# Reading a Nanobody Interface on a DUF6362 Domain-Containing Protein

The target is a DUF6362 domain-containing protein from Rhodobacterales, and its sequence, possibly one domain of the whole, is: MTDWTPDLVEERLAEAAFVLKRLPEPRRQGYFSTWPEMVYSFADKVGQEPRPMRVLPSPLAISRMEETLTWTACLEPIDGKIVWMKAHGERWKEICWAVGLQRSAAHQHWQFGISVIALTLNRRRFNRNMSKRRVIELAAGA

The starting binder, a nanobody (numbered here sequentially along the chain), is: EVQLVESGGGVVQPGGSLRLSCVASRILSPLSPMAWYRQTPGNQRDWLATIFTNGFTFYADSVKGRFTVSRDNAKNTVYLQMNSLRPEDTALYYCRDLIKNYWGQGTLVTVSS

The predicted pose of the binder on its target:
């Protein structure tokens, strides 16, 4: 039994935003993935040292990302945009600027978006005419 | 199995522009988010940009303002418009369907004087 809370939804969205930036290259048998000569020449011109290796996500984290990326399909575009900007770690000032809302309105859209996701994942119905506040309260499980 | 095919790479001078295309050989899962990455020898792939199904986009700081991702769902194609290119943009460029584990084979962009 899974009881999706808004907090757990938020955690998964943040994880998905992090994971998509760190996806590993595909594994290939036979090693025929050779670099074109021009790319090697560029590496010699720009710098001599490779960048430090990033820690790669686990296969489970990648699977969670793939699932999580489908969650915002149920949201209005503005809500999905706010939800994903927040998941990417954007500051509220930048979010407000991007969507043309004041902080309190943008924050409510965000809470609403994650609440709609949580209710949808729990297979709970809600009236589309309900206020954002009522939807937020319902998802919190009062 | 779906193949993603990148194209549009080439050699340009610094300050130049290129438009990359990523075409799916079959209809992808409609509404999959798509992303662009690039890679140089000896390094992991760097994320550049994501375009979600509702059209909004995210960019890495290194390319924000210079690169624009777009999609044409009728053509199963995602584009990367690259402006103000710099020598450090030289790389193999890959697209990826973020819901399915599909990568293209890459298209080479070389920026040199």

Every structure and every outcome described below is computed by a model; none has been measured in an experiment.

## CDR2 and CDR3 against the target's helices

The first candidate makes three changes in CDR2 of the starting design, which serves as the baseline: Thr50 to Val, Phe52 to Ser and Phe56 to Leu. In the baseline, Phe52 packs against the target's Leu69 and Trp84, Phe56 covers Gly80, Lys81 and Trp84, and Thr50 makes only slight contact with Leu20. Applied to the baseline, the trio is predicted to disfavor binding by a large margin. The model finds no placement it trusts, so there are no new contacts to read. A likely factor is the loss of two aromatic rings beside Trp84, though the three changes cannot be separated. The baseline stands.

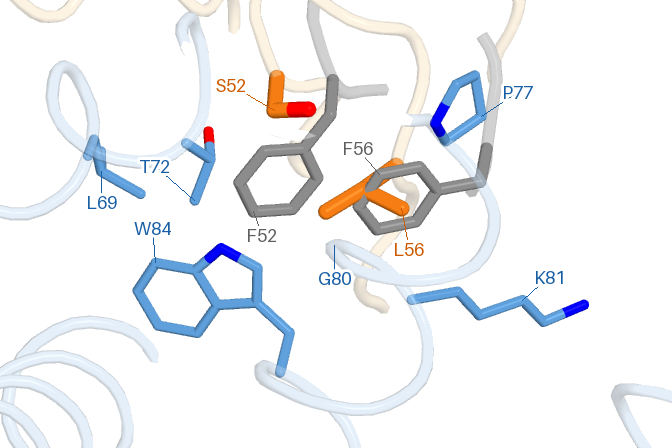
Phe56 to Leu and Phe52 to Ser near the target's Leu69, Gly80, Lys81 and Trp84, with the old side chains gray, the new ones orange and the target's residues blue. Throughout, dashed lines are the polar contacts of just the one model drawn; the discussion ignores those that don't recur across predictions.

The next candidate moves to CDR3, with Arg96 to Leu, Leu98 to Phe and Ile99 to Val. Arg96 packs on the target's Leu23, while Leu98 and Ile99 both rest on Leu69. Together the changes appear to impair binding severely, as the model sees it, and the binder's position becomes uncertain. One possibility is that the larger Phe98 fits poorly where Leu98 sat, but no single change can be blamed. The baseline is kept.

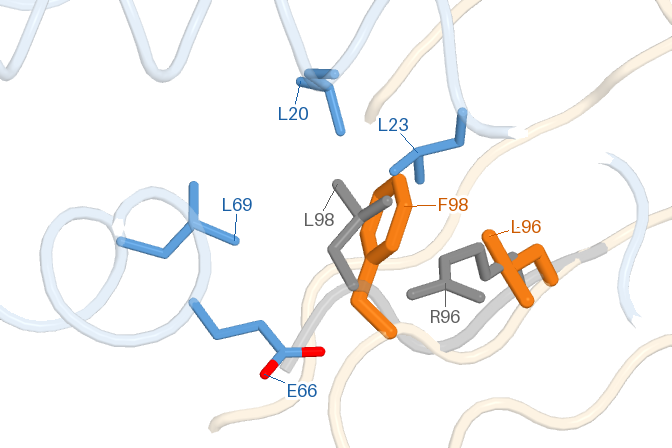
Leu98 to Phe and Arg96 to Leu, drawn with the target's Leu20, Leu23, Glu66 and Leu69.

A third candidate spans both loops: Phe58 to Tyr in CDR2, with Leu98 to Asp and Ile99 to Lys in CDR3. Phe58 packs against the target's Trp84, Met85 and His88, and the two CDR3 residues share Leu69. Should these changes be adopted, the target is predicted to be held much more weakly, with no dependable pose. Placing two charged side chains against a greasy leucine probably costs a good deal, although the part played by Tyr58 stays hidden. The baseline is unchanged.

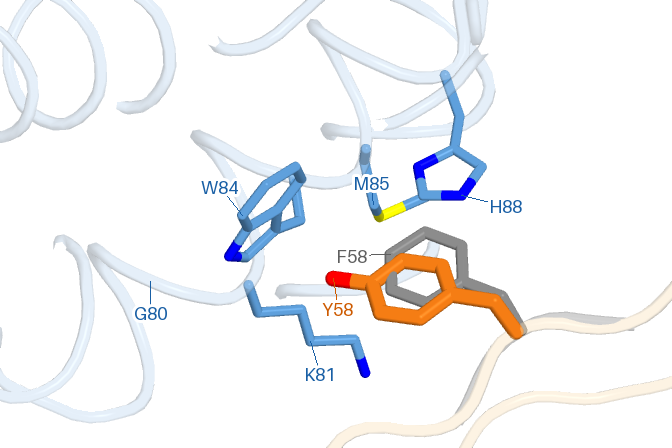
Phe58 to Tyr, laid onto the earlier design's pose, with the target's Gly80, Lys81, Trp84, Met85 and His88.

## Leu98 and the phenylalanines of CDR2

Here a single change is made, Leu98 to Val, so whatever follows belongs to it alone. Leu98 packs on the target's Leu69. Scored against the baseline, the predicted verdict is a loss, and a large one: the modelled complex no longer settles into a trusted arrangement. Valine is just as hydrophobic in character but shorter, so it may fill the space beside Leu69 less well. The baseline does not move.

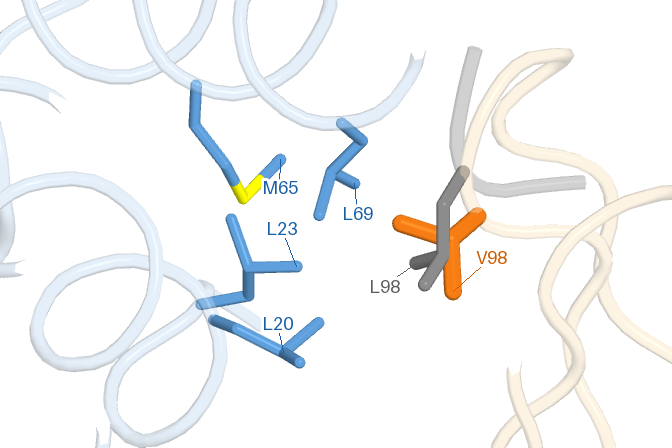
Leu98 to Val beside the target's Leu20, Leu23, Met65 and Leu69.

The same valine returns in a candidate that combines Phe56 to Trp, Phe58 to Leu and Leu98 to Val. Phe56 covers the target's Gly80, Lys81 and Trp84, Phe58 lies against Trp84, Met85 and His88, and Leu98 meets Leu69. Relative to the baseline, predicted binding deteriorates sharply, and no reliable pose emerges. Since Val98 is already predicted to be costly by itself, this result says little about Trp56 or Leu58. The baseline remains in place.

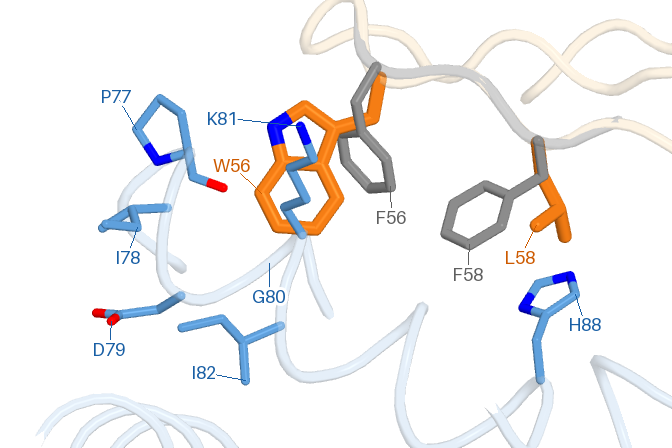
Phe56 to Trp and Phe58 to Leu, laid onto the earlier design's pose, near the target's Pro77, Gly80, Lys81 and His88.

Next come Asn54 to Gln in CDR2 and, in CDR3, Arg96 to Val and Leu98 to Arg. Asn54 only grazes the target's Pro77, Arg96 packs on Leu23, and Leu98 sits on Leu69. The candidate's predicted affinity flag points firmly down, and the model cannot place the binder with confidence. Arg98 would put a positive charge against a hydrophobic patch, a plausible source of trouble, but the three changes arrive together. The baseline carries on.

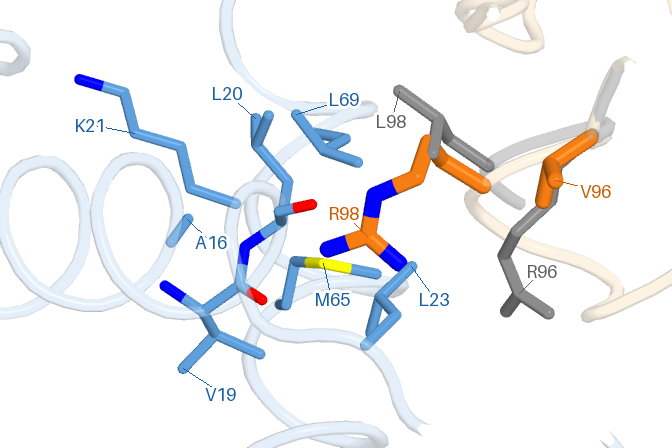
Leu98 to Arg and Arg96 to Val, laid onto the earlier design's pose, with the target's Leu20, Leu23, Met65 and Leu69.

Another candidate touches all three loops: Pro33 to Ile in CDR1, Phe58 to Tyr in CDR2 and Ile99 to Lys in CDR3. Pro33 makes slight contact with the target's Leu69, Phe58 packs on Trp84, Met85 and His88, and Ile99 also lies on Leu69. Applied to the baseline, the set is predicted to disfavor binding strongly, again without a credible pose. The charge on Lys99 suits Leu69 poorly and may contribute; Ile33 and Tyr58 cannot be judged from this. The baseline holds.

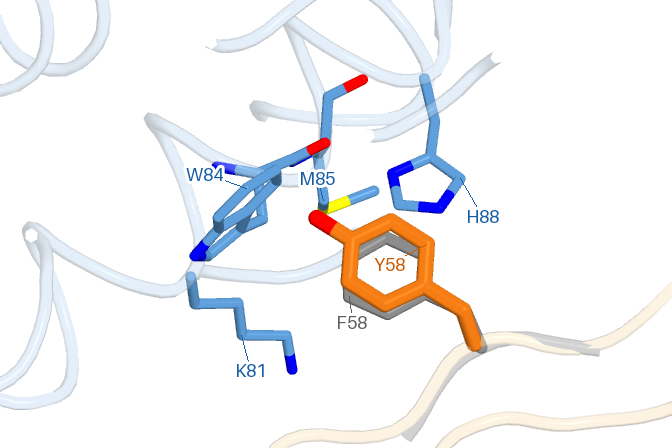
Phe58 to Tyr, laid onto the earlier design's pose, with the target's Lys81, Trp84, Met85 and His88.

Phe52 is now changed alone, to Leu. The phenylalanine packs against the target's Leu69 and Trp84. The change appears, by prediction, to impair binding to the target heavily, and the complex loses its well-defined pose. Leucine keeps the hydrophobic character but gives up the aromatic ring, which suggests that the ring itself matters beside Trp84. The baseline stays.

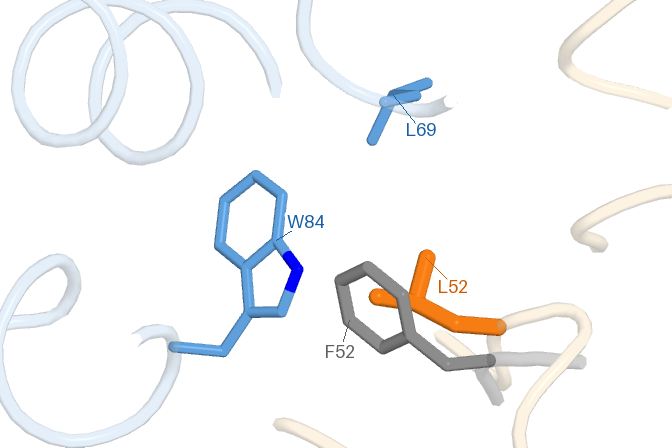
Phe52 to Leu beside the target's Leu69 and Trp84.

## The polar positions of CDR2

Thr50 to Val is tested by itself. The threonine touches the target's Leu20 only lightly. Should the change be adopted, the target is predicted to be held far more weakly. This time the model does offer a pose to inspect: Val50 packs on Leu20, the binder's Pro87 gains contact with Phe42, and Ile99 reaches Glu66, but Phe58 no longer packs on Trp84. Losing that aromatic contact may outweigh the hydrophobic gains. The baseline is retained.

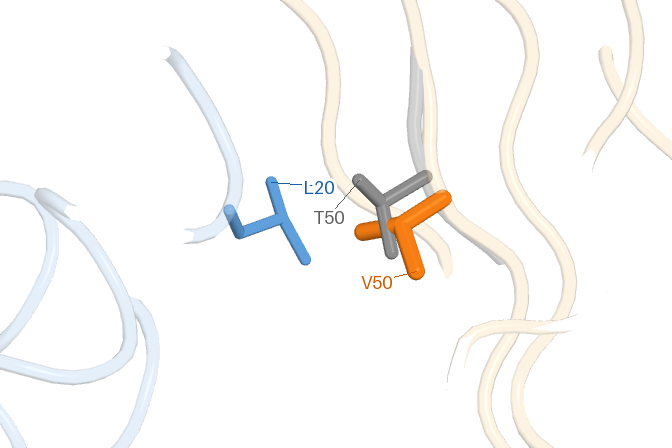
Thr50 to Val beside the target's Leu20.

Asn54 to Thr is likewise made alone. Asn54 barely reaches the target's Pro77. Scored against the baseline, the predicted verdict is a large loss, with no confident placement of the binder. So slight a contact does not explain so large an effect, and the cause is best left open. The baseline is still the starting design.

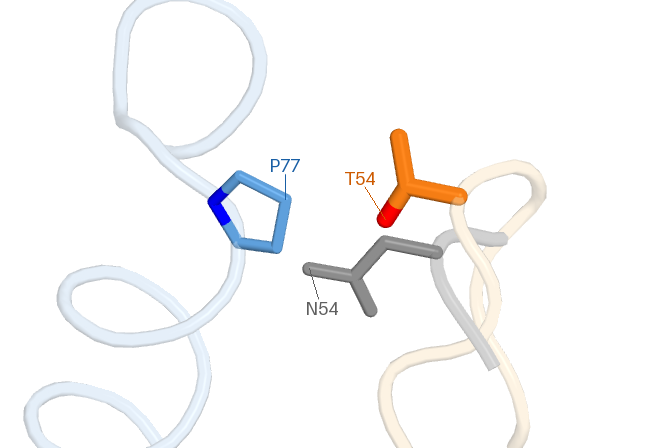
Asn54 to Thr near the target's Pro77.

## Position 33 and its neighboring loops

In CDR1, Pro33 is changed to Val with nothing else altered. The proline makes a slight contact with the target's Leu69. Relative to the baseline, predicted binding improves. Val33 touches Leu69 as lightly as proline did, while the binder's Ile99 now packs on Thr70 as well as Leu69. The benefit may therefore come indirectly, through that extra CDR3 contact. The design with Val33 becomes the new baseline.

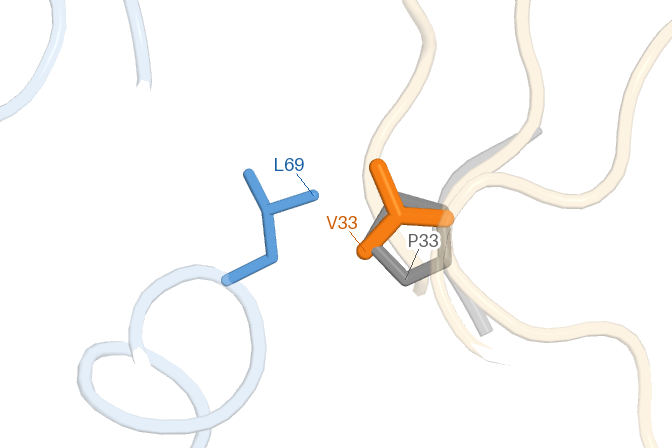
Pro33 to Val near the target's Leu69.

On this new baseline, a candidate combines Thr50 to Ile, Phe52 to Thr and Ile99 to His. Thr50 brushes the target's Leu20, Phe52 packs on Leu69 and Trp84, and Ile99 covers Leu69 and Thr70. The predicted affinity flag reads down, by a wide margin, and the pose is lost. Phe52 gives way to a small, partly polar side chain, which probably hurts next to Trp84, yet the changes remain entangled. The Val33 design stays the baseline.

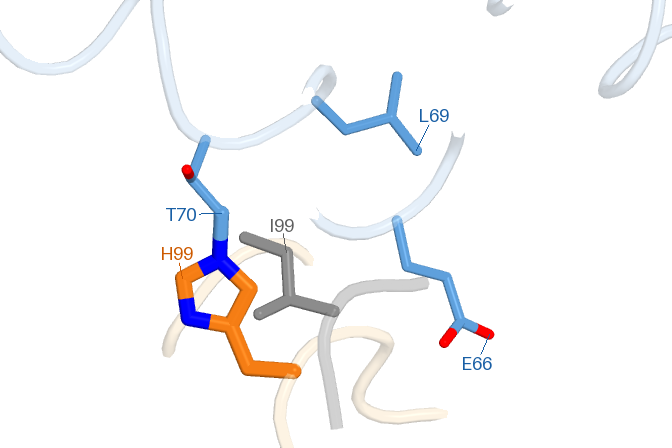
Ile99 to His, with the target's Glu66, Leu69 and Thr70.

Another set contains Val33 to Trp, Asn54 to Val and Leu98 to Ser. Val33 lightly touches the target's Leu69, Asn54 grazes Leu75 and Pro77, and Leu98 packs on Leu20 and Leu69. Applied to the baseline, these changes are predicted to disfavor binding greatly, and no trustworthy pose results. Ser98 is small and polar where the target offers two leucines, a likely handicap, but Trp33 and Val54 may matter too. The baseline is not replaced.

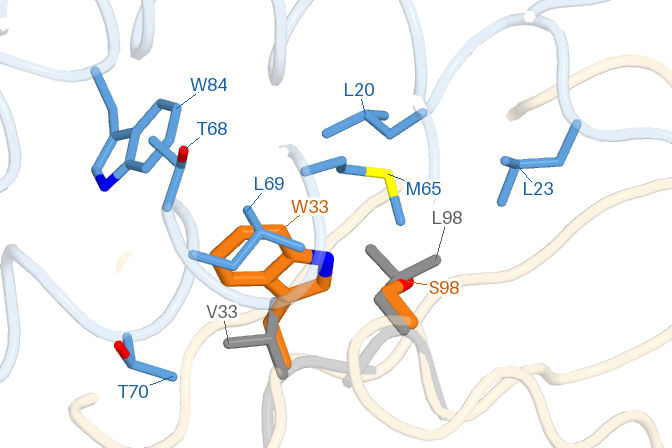
Val33 to Trp and Leu98 to Ser, laid onto the earlier design's pose, with the target's Leu20, Met65, Leu69 and Trp84.

## Outer loop positions and residue 99

One change in each loop makes up the next candidate: Pro30 to Ser, Asn54 to Ser and Asn101 to Gly. Pro30 has no lasting contact with the target, Asn54 grazes Leu75 and Pro77, and Asn101 lightly touches Glu66. Together they appear to improve binding to the target, according to the prediction. Ser54 loses its slight contacts and Gly101 keeps its own. Elsewhere, the binder's Arg96 forms a salt bridge with Glu66 and Trp103 packs on Leu23, while Lys64 gives up its salt bridge with Glu90. The new pairing of opposite charges at Arg96 may help, but which change deserves credit is unknown. All three are carried forward with Val33 in the new baseline.

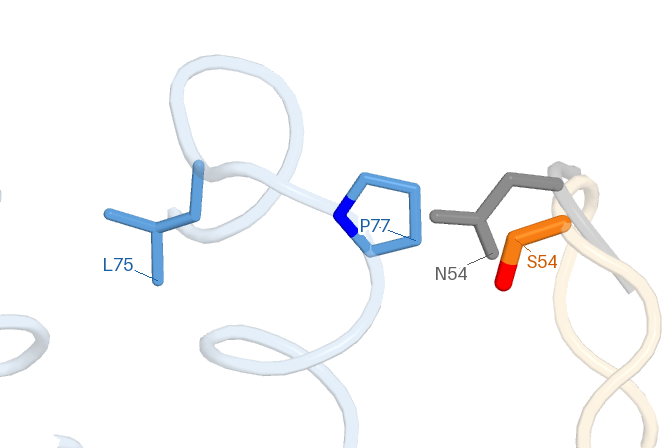
Asn54 to Ser near the target's Leu75 and Pro77.

Ile99 to Val now stands alone. The isoleucine packs on the target's Leu69 and Thr70. Should the change be adopted, the target is predicted to be held about equally tightly. Val99 keeps Thr70 but no longer packs on Leu69. The two side chains are both hydrophobic and close in size, which probably explains the small effect. With no improvement to carry forward, the baseline keeps Ile99.

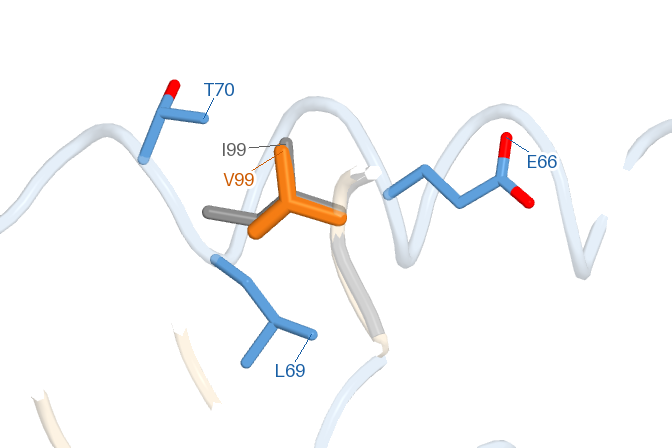
Ile99 to Val, with the target's Glu66, Leu69 and Thr70.

A further candidate joins Val33 to Ile in CDR1 with Phe52 to Tyr and Phe56 to Tyr in CDR2. Val33 touches the target's Leu69 slightly, Phe52 packs on Leu69 and Trp84, and Phe56 covers Gly80, Lys81 and Trp84. Scored against the baseline, the predicted verdict is a heavy loss, with no settled pose. Both tyrosines keep the aromatic ring but add a polar hydroxyl, which may sit badly in these hydrophobic contacts; Ile33 could also contribute. The baseline is preserved.

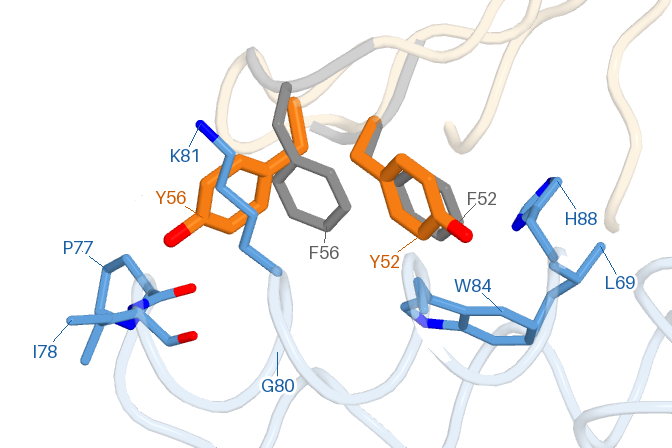
Phe52 to Tyr and Phe56 to Tyr, laid onto the earlier design's pose, with the target's Leu69, Gly80, Lys81 and Trp84.

Position 99 is revisited with the single change Ile99 to Tyr. As before, the isoleucine packs on the target's Leu69 and Thr70. Relative to the baseline, predicted binding deteriorates markedly. Tyr99 packs on Glu66 and Thr70 instead, leaving Leu69, and the binder's Gln39 loses its hydrogen bond to Glu25. Val99 also leaves Leu69 without much predicted cost, so that loss alone is a poor explanation; tyrosine's greater bulk is a likelier one. The baseline stays put.

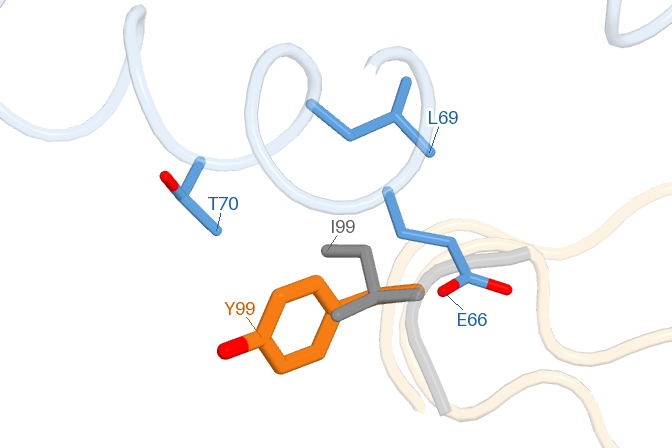
Ile99 to Tyr, with the target's Glu66, Leu69 and Thr70.

The last candidate makes three changes: Phe52 to Val, Phe58 to Asn and Ile99 to Ser. Phe52 packs on the target's Leu69 and Trp84, Phe58 on Trp84, Met85 and His88, and Ile99 on Leu69 and Thr70. The predicted affinity flag is down, and steeply, with the binder's placement unresolved. Two aromatic side chains and one aliphatic one give way to smaller or more polar groups, a probable combined cost that cannot be divided among them. The baseline is final.

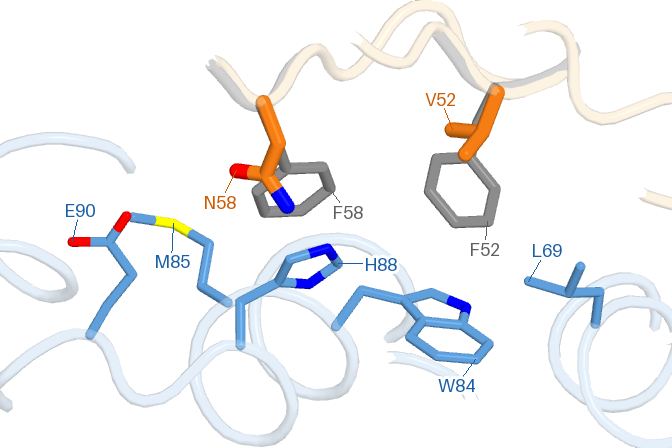
Phe58 to Asn and Phe52 to Val, laid onto the earlier design's pose, with the target's Leu69, Trp84, Met85 and His88.

The overall best by prediction is therefore the design carrying Ser30, Val33, Ser54 and Gly101: EVQLVESGGGVVQPGGSLRLSCVASRILSSLSVMAWYRQTPGNQRDWLATIFTSGFTFYADSVKGRFTVSRDNAKNTVYLQMNSLRPEDTALYYCRDLIKGYWGQGTLVTVSS

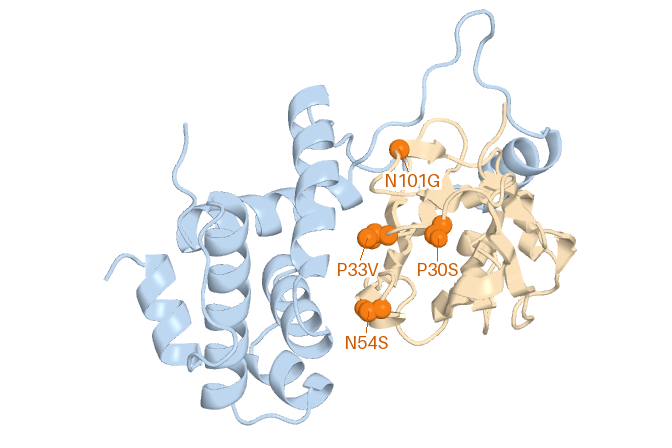
The whole final complex, with the target pale blue, the binder pale orange and the side chains that differ from the start shown as orange spheres.

## What this target wants from a binder

The predictions favor a hydrophobic, aromatic CDR2 surface against the target's Trp84 and its neighbors. Phe52, Phe56 and Phe58 carry it. The evidence is clearest at position 52, where leucine alone is predicted to be costly. Every replacement at 56 and 58 also loses, but always in company, so keeping phenylalanine there is the cautious choice.

In CDR3, position 98 wants leucine, facing the target's Leu20 and Leu69. Even valine alone is predicted to lose heavily, and larger, charged or small polar replacements fail in combinations. Position 99 wants a medium-sized aliphatic side chain: isoleucine and valine come out about equal, while tyrosine is predicted to be much worse. Lysine, histidine and serine appear only in losing sets. Arg96 is worth keeping for its packing on Leu23 and its modelled salt bridge with Glu66, though its replacements were never isolated.

Positions with little direct contact still deserve care. Thr50 is best kept, since valine alone is predicted to lose despite packing on Leu20. Val33 is favored over proline; isoleucine and tryptophan there remain unresolved. At position 54, threonine alone loses, whereas serine belongs to an improved set with Ser30 and Gly101, whose separate effects are unknown.

The framework supplies much of the remaining modelled interface. Gln39 hydrogen-bonds to Glu25, Asp46 forms salt bridges with Arg51 and Arg54, and the side chain of Tyr37 hydrogen-bonds to the backbone of Leu20. None of these was changed, so their importance is inferred from contacts alone. What the predictions advise against is charge facing Leu69, lost aromatic rings beside Trp84, and the assumption that a lightly touching residue can be exchanged freely.